# Substitutions in a minibinder against a Shouchella ABC transporter ATP-binding protein

Target, an ABC transporter ATP-binding protein from Shouchella: MKAIETVDLTKHYSTHIAVNQLNLSIKEGELFALLGLNGAGKTTVINMLTTVLSPTSGEATIHHVSIQTNPQQIKPLIGVSPQESAVAPNLTVKENILLLATIYGASNKEATKQCNQILLQLDLQKERTKKAKHLSGGMMRRLSMGMALVTKPNVLFLDEPTAGVDVIARRELWNVINELKGSMTIVLTTHHMEEADALADRVGIMANGQLIKTGTPAELKKQKHTHSLEDAFVSFVQLEEGYE

Starting minibinder, 63 residues: DKDEEKIRDVIEKIFKSLKGGLDKSTLKLIFYYFKLRYPDNSSLVKLLLKLFFKDFDREEQKR

Structure prediction before any mutation:
């Protein structure tokens, strides 16, 4: 069953086209990585799918609900962890989670229950009364991901989830993400080829606002006869730019 | 309308629970999450946040 489907999804500003006729299909329970360099259109795709940004043209559905005609029905289906960790630095870990649960309409009792579950899942219970600004970068990223899980989403959007963290924190975040695979649909954006290779069930290569190729990491490497996803990525992008 | 009442109720609840810990970066974050939750009501959300947290801005300026 398809969790996400797009049909010629497009966003442009004046003379700049940020996403151009994107056609994408993502299965329920799949971790799909949008892989591309910065500026390829990845965040614009996330913003349209999460109804933050209206498309210029085209259509997308999440669980057969249109982002254009029924955006309010999308909200309970999704969780979003944005590229910049969207946490309040002067609030405690617990206060951050409760804030988001409250914005999404949880009662005080439900918000407290969700907060306790999230703290356990992210191994942040010891830090619950600590202000977020005192967390390590990796812990702050885990808190941001935990806030996205508060709504118990069917689809989790992770926009550059390990950008700016050290290698140890990145591996800890990968472990958390791997534990979520299969239990929900995950859409992850990254410009790190090794991250896509390590985490994704399927990868979509993006360049210049366009989806160039989709496949498993193994299929993409095999098609270009490379040992690394990085080399495959370069080959796919160079062919699209007219190199043969 | 129904969204307006919901948004006002939620902002009031946030004000009651987080009164002493707010600053401009926290308000920007609240606005961001309201935009995710209520994308068609951004102007209303911004207005209500400014109204409910007016006293916090005055106290912060004194420091």
């Amino acid at each position: 069953m398809k969790a996400i489907e797009t049909v010629d999804l497009t966003k442009h500003y004046s003379t700049h086209i940020a996403v151009n006729q994107l056609n994408l299909s993502i299965k329920e329970g799949e971790l799909f990585a949008l892989l591309g360099l910065n500026g390829a259109g990845k965040t614009t795709v996330i913003n349209m799918l999460t109804t933050v940004l209206s498309p210029t043209s085209g259509e997308a559905t999440i669980h057969h609900v249109s982002i254009q005609t029924n955006p309010q029905q999308i909200k309970p289906l999704i969780g979003v962890s944005p590229q910049e960790s969207a946490v309040a630095p002067n609030l405690t870990v617990k206060e951050n989670i409760l804030l988001l649960a409250t914005i999404y309409g949880a009662s005080n009792k439900e918000a407290t229950k969700q907060c306790n579950q999230i703290l356990l899942q992210l191994d942040l219970q010891k830090e619950r009364t600590k202000k977020a600004k005192h967390l390590s970068g990796g812990m702050m990223r885990r808190l941001s991901m935990g806030m996205a899980l508060v709504t118990k989403p069917n689809v989790l959007f992770l926009d550059e989830p390990t950008a700016g963290v050290d290698v140890i924190a990145r591996r800890e975040l990968w472990n958390v993400i791997n534990e979520l695979k299969g239990s929900m649909t995950i859409v992850l954006t990254t410009h790190h080829m090794e991250e896509a290779d390590a985490l994704a069930d399927r990868v979509g290569i993006m360049a210049n606002g366009q989806l160039i190729k989709t496949g498993t990491p193994a299929e993409l490497k095999k098609q270009k006869h490379t040992h690394s996803l990085e080399d495959a990525f370069v080959s796919f992008v160079q062919l699209e730019e007219g190199y043969e | 309308d129904k969204d307006e009442e919901k948004i006002r109720d939620v902002i009031e609840k946030i004000f009651k629970s987080l009164k002493g810990g707010l600053d401009k970066s926290t308000l920007k974050l609240i606005f961001y999450y309201f935009k995710l939750r209520y994308p068609d009501n951004s102007s209303l959300v911004k207005l209500l946040l400014k109204l409910f947290f007016k006293d916090f801005d005055r106290e912060e300026q004194k420091r």

The site on the target centred on a helix bearing E95, L99, L100, T102, I103 and Y104, and on the preceding loop, which included A86 through L91. The binder faced this largely nonpolar surface with its first two helices and the loop between them. All structures and binding changes described here were computed predictions, not laboratory measurements. Each variant was built on and compared with the best design so far, called the reference, and all substitutions were in the binder.

## The nonpolar centre and the connecting loop

V10->M/I30->Y enlarged two binder residues: V10 in helix 1, which had rested on target I103, and I30 in helix 2, which had rested on target L99. With this pair, predicted binding became far worse. The variant could not be placed reliably on the target, so its contacts were unknown. The larger side chains may have overfilled a closely fitted patch, although neither was tested alone.

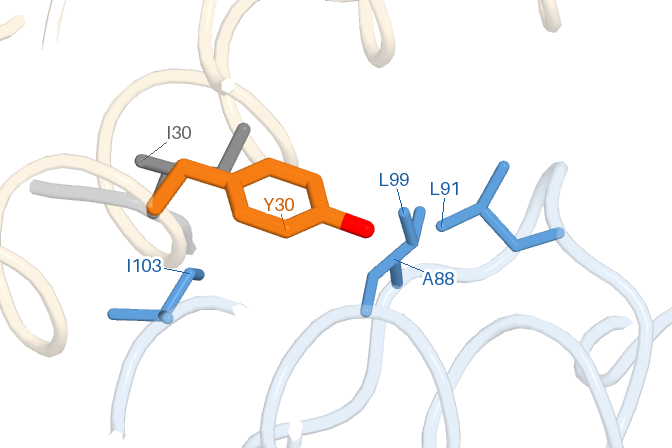
I30->Y is shown with target A88, L91, L99 and I103, with the old side chain in gray, the new one in orange and the target residues in blue. The close-ups each come from a single predicted structure, whose polar contacts are dashed; the description keeps to bonds found in a majority of the models.

D23->H replaced an aspartate in the connecting loop that had hydrogen bonded to target N90. The prediction indicated no real difference in affinity, and the starting design remained the reference. Histidine kept the hydrogen bond and also leaned against N90, suggesting that either polar side chain could serve this partner.

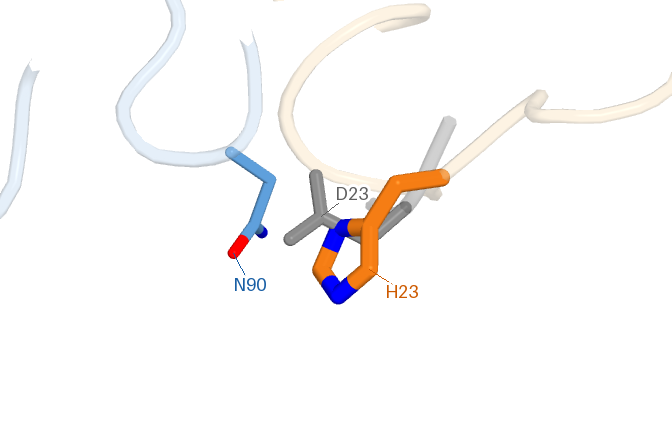
D23->H is shown with target N90.

G21->K added a side chain at a loop position that had made no lasting target contact. Against the reference, this variant ranked higher for predicted binding and was carried forward. The lysine lay along target E95 and formed a salt bridge with it. The gain probably came from pairing a positive charge with an acidic group that glycine could not reach.

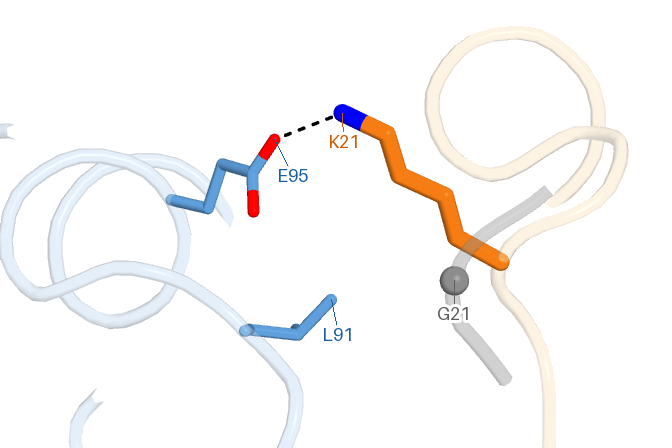
G21->K is shown with target L91 and E95.

## Contacts along and beside the two binder helices

K13->Q removed the charge from a helix 1 residue that had touched target T102 and hydrogen bonded to target N108 and the backbone of A106. The glutamine form was predicted to hold the target about as tightly, and it was not retained. It preserved the T102 and N108 contacts but lost the bond to A106. Neither that bond nor the charge therefore appeared essential.

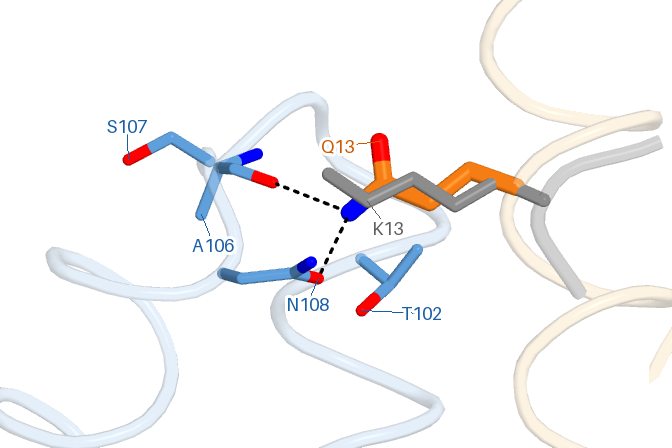
K13->Q is shown with target T102, A106, S107 and N108.

K35->W altered a helix 2 residue whose backbone had hydrogen bonded to target K75. For this substitution, modelled binding worsened. The backbone bond survived, the tryptophan met target T51 and V52, and binder Y38 gained a backbone hydrogen bond to target K75. These added contacts did not explain the decline.

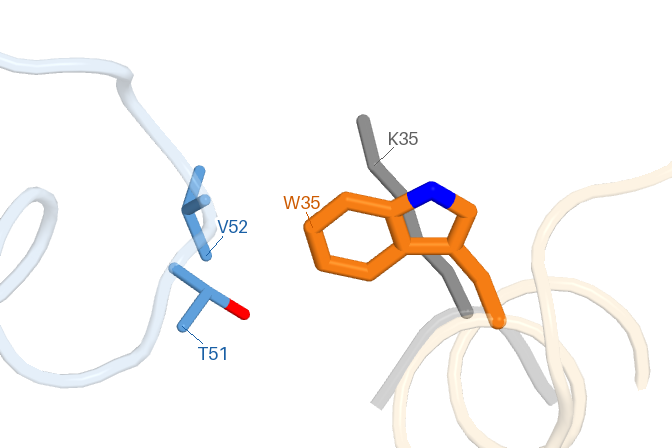
K35->W is shown with target T51 and V52.

I14->K/S25->N changed both helices, at sites where I14 had sat against target L99 and I103, and S25 against target P89. The computed result pointed to a loss of affinity. K14 found no stable partner, and N25 only grazed P89. Nearby packing shifted: binder V10 and Y33 lost target I103 and binder L18 lost target L91, while binder F15 reached target T102 and I103 and binder I30 also reached I103. A charge introduced at the nonpolar centre was a plausible cause, but the two substitutions were not separated.

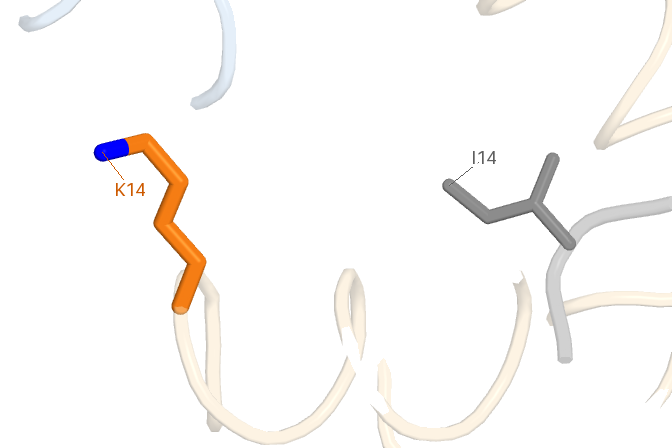
I14->K is shown with the old binder laid onto the new pose and no target residue close enough to be drawn.

L18->S/Y38->H replaced L18 in helix 1, which had contacted target L91 and L99, and Y38 in the loop after helix 2, which had lain against target I103 and hydrogen bonded to its backbone. Relative to the reference, the variant ranked far lower for predicted binding. No dependable bound arrangement emerged. Smaller side chains may have removed nonpolar support at two separate points, though the share of each was unknown.

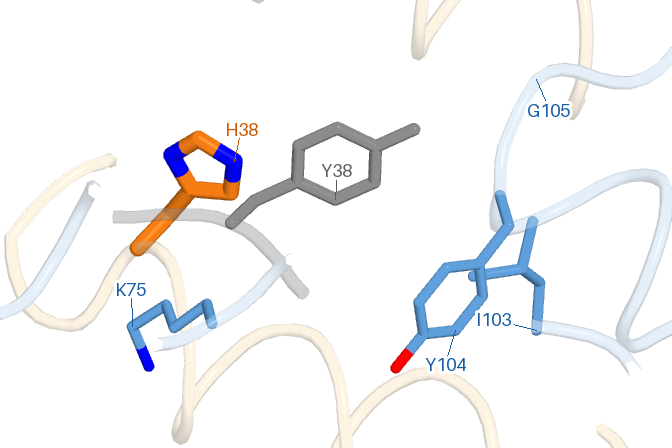
Y38->H is shown with target K75, I103, Y104 and G105, with the variant laid onto the earlier design's pose.

K13->R/L48->T exchanged the lysine that had engaged target T102, A106 and N108, together with a helix 3 leucine that had no persistent target contact. This form was predicted to grip the target more tightly and became the reference, with K21 still in place. Arginine kept the lysine's contacts and added packing against target S107, while binder R37 gained contact with target P76. T48 stayed out of the interface. The broader charged head of arginine may have fitted this target loop better, but an indirect contribution from T48 could not be excluded.

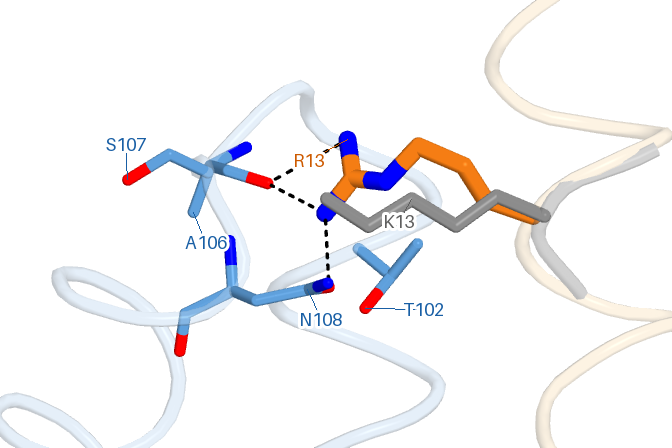
K13->R is shown with target T102, A106, S107 and N108.

## The end of helix 2 and the following loop

L36->R placed a positive charge where leucine had rested on target V80. Here, predicted binding stayed about where it was, and the reference was unchanged. The arginine lay against target V52 instead, and binder Y38 gained a backbone hydrogen bond to target K75. The long aliphatic stem of arginine probably allowed one nonpolar contact to be traded for another.

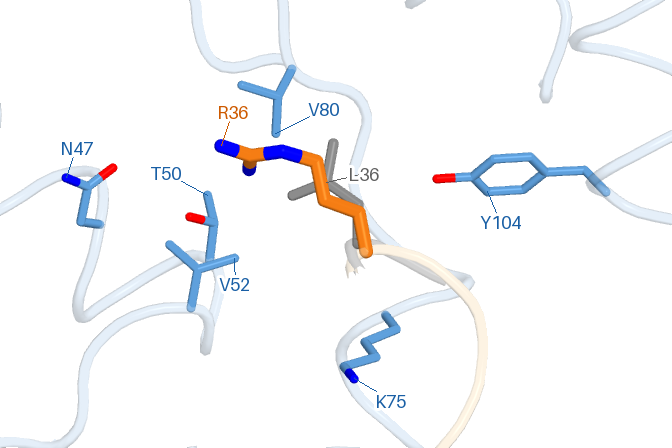
L36->R is shown with target N47, T50, V52, K75, V80 and Y104.

Y38->F removed the hydroxyl from the tyrosine that had touched target I103 and hydrogen bonded to its backbone. The expected effect was a loss of affinity. Phenylalanine made neither contact and only brushed target K75. Binder R37 took up a hydrogen bond to the I103 backbone but left target P76. The hydroxyl thus seemed to hold the ring in position, a role that the substitute bond apparently did not fill.

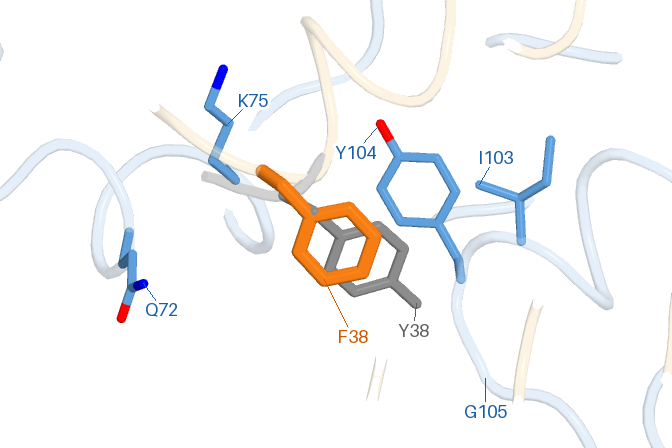
Y38->F is shown with target Q72, K75, I103, Y104 and G105.

## The flanks of the nonpolar centre

S17->V/L36->R combined a change at a helix 1 serine that had no regular target partner with replacement of the leucine on target V80. Compared with the reference, the variant ranked lower for modelled binding. V17 reached target L98 and L99, R36 met target V52, and binder K21 gained target L91. However, binder V10 lost target I103, and binder R13 lost target S107 and N108. Since L36->R alone had been neutral, the valine was the likelier cause, perhaps by displacing helix 1.

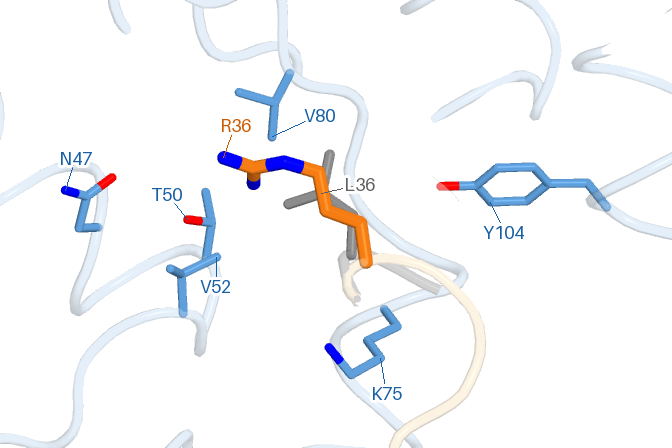
L36->R, from the S17->V/L36->R variant, is shown with target N47, T50, V52, K75, V80 and Y104.

L18->I moved the branch point of a side chain that had contacted target L91. The isoleucine form was predicted to hold the target less tightly. I18 made no sustained target contact, and binder T26 also lost L91, although binder K21 gained it. Because the two side chains have the same size and similar hydrophobicity, the position appeared to depend on the shape of leucine.

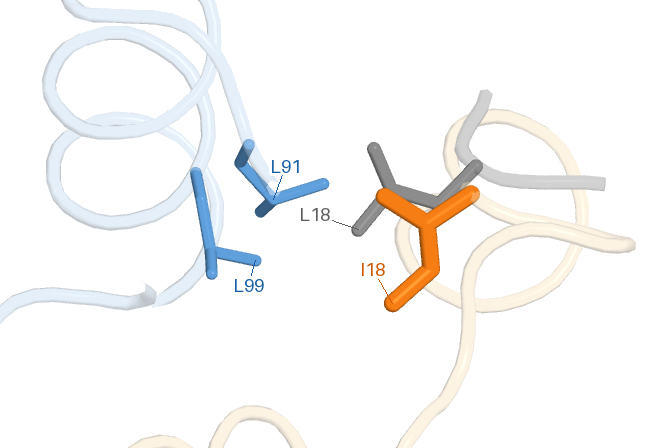
L18->I is shown with target L91 and L99.

L36->D put a short acidic side chain in place of the leucine on target V80. With aspartate, computed binding became worse. D36 formed a salt bridge with target K75 and a hydrogen bond to target Y104, and binder L18 and D23 gained packing against target E95 and N90, respectively. Meanwhile, binder Y32 and Y33 lost their packing against target A86, and binder V10 lost target I103. Unlike leucine or arginine, aspartate offered little nonpolar surface, and its polar bonds probably failed to repay the lost central packing.

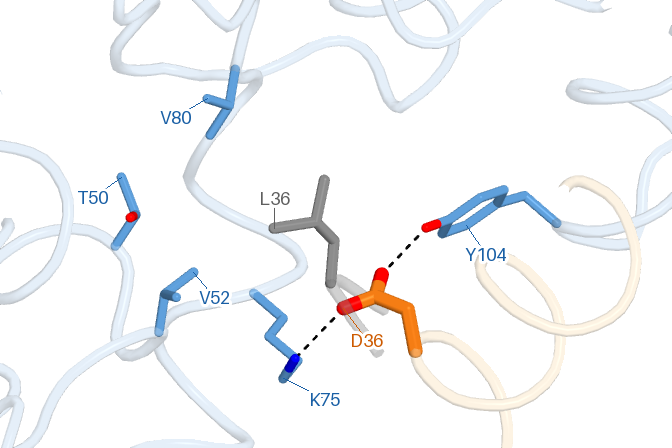
L36->D is shown with target T50, V52, K75, V80 and Y104.

R37->E reversed the charge of a helix 2 residue that had lain against target P76 and Y104. The prediction was for lower affinity. Glutamate kept only Y104, and neighbouring binder Y38 lost both its packing and its hydrogen bond with target I103. The backbone bond to target K75 passed from binder K35 to L36, and binder D23 gained packing against target N90. The long, basic arginine may therefore have helped to seat the end of helix 2 and the tyrosine after it.

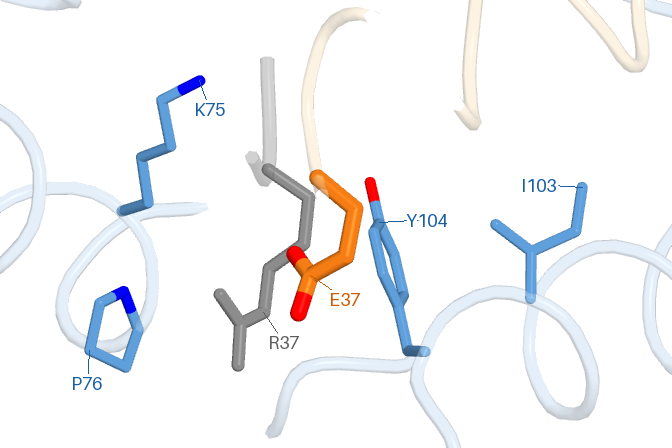
R37->E is shown with target K75, P76, I103 and Y104.

S25->E/L36->R altered both ends of helix 2, where S25 had touched target P89 and L36 had touched target V80. Set against the reference, the variant ranked lower for predicted binding. E25 stayed on P89, and R36 contacted target V52 and V80 and hydrogen bonded to target T50, while binder R37 lost target P76. The neutral result for L36->R alone implicated the glutamate or the combination, but the contacts offered no clear explanation.

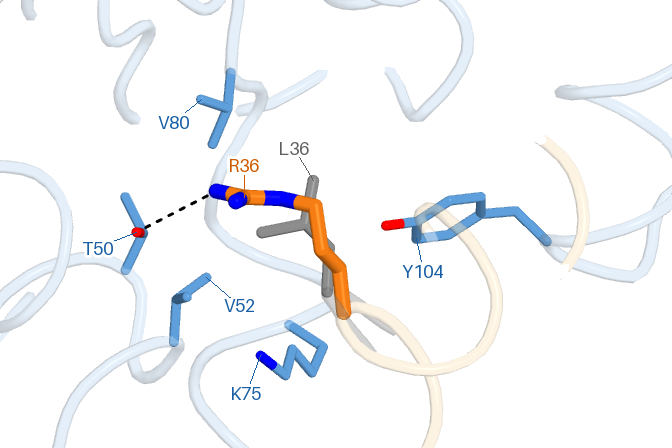
L36->R, from the S25->E/L36->R variant, is shown with target T50, V52, K75, V80 and Y104.

## The whole interface

The best design overall carried K13->R/G21->K/L48->T. It ranked far above the starting design for predicted binding, and its interface was modelled with confidence.

Final sequence: DKDEEKIRDVIERIFKSLKGKLDKSTLKLIFYYFKLRYPDNSSLVKLTLKLFFKDFDREEQKR

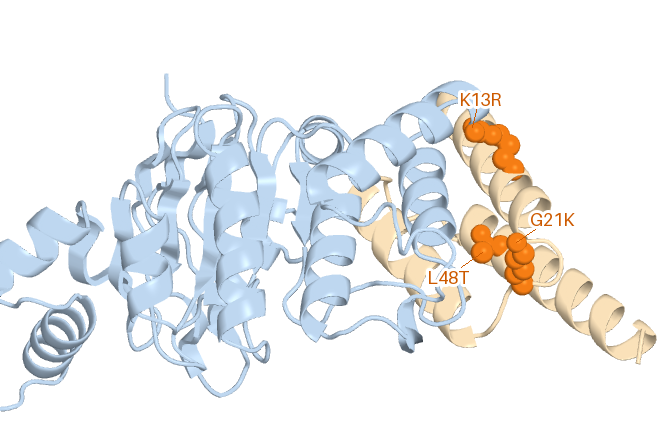
The final complex is shown with the target in pale blue, the binder in pale orange and the side chains that differ from the start as orange spheres.

The predictions favored a closely fitted nonpolar centre, with binder V10, I14, I30 and F34 covering target L99 and I103, and binder T26, L29, Y32 and Y33 lining the loop around target A86 and A88. They preferred leucine at binder position 18, arginine at 37 and tyrosine, with its hydroxyl, at 38. At the rim, they favored lysine at 21 opposite target E95, and arginine at 13, which was tested only together with T48. Binder position 23 accepted aspartate or histidine, and 36 accepted leucine or arginine.

They disfavored acidic residues at binder positions 36 and 37 and tryptophan at 35. Paired substitutions also cast suspicion, less conclusively, on extra bulk at 10 and 30, charge at 14, valine at 17 and glutamate at 25. Added contacts alone did not ensure a predicted gain, and the favored variants extended the polar rim while keeping the central nonpolar side chains.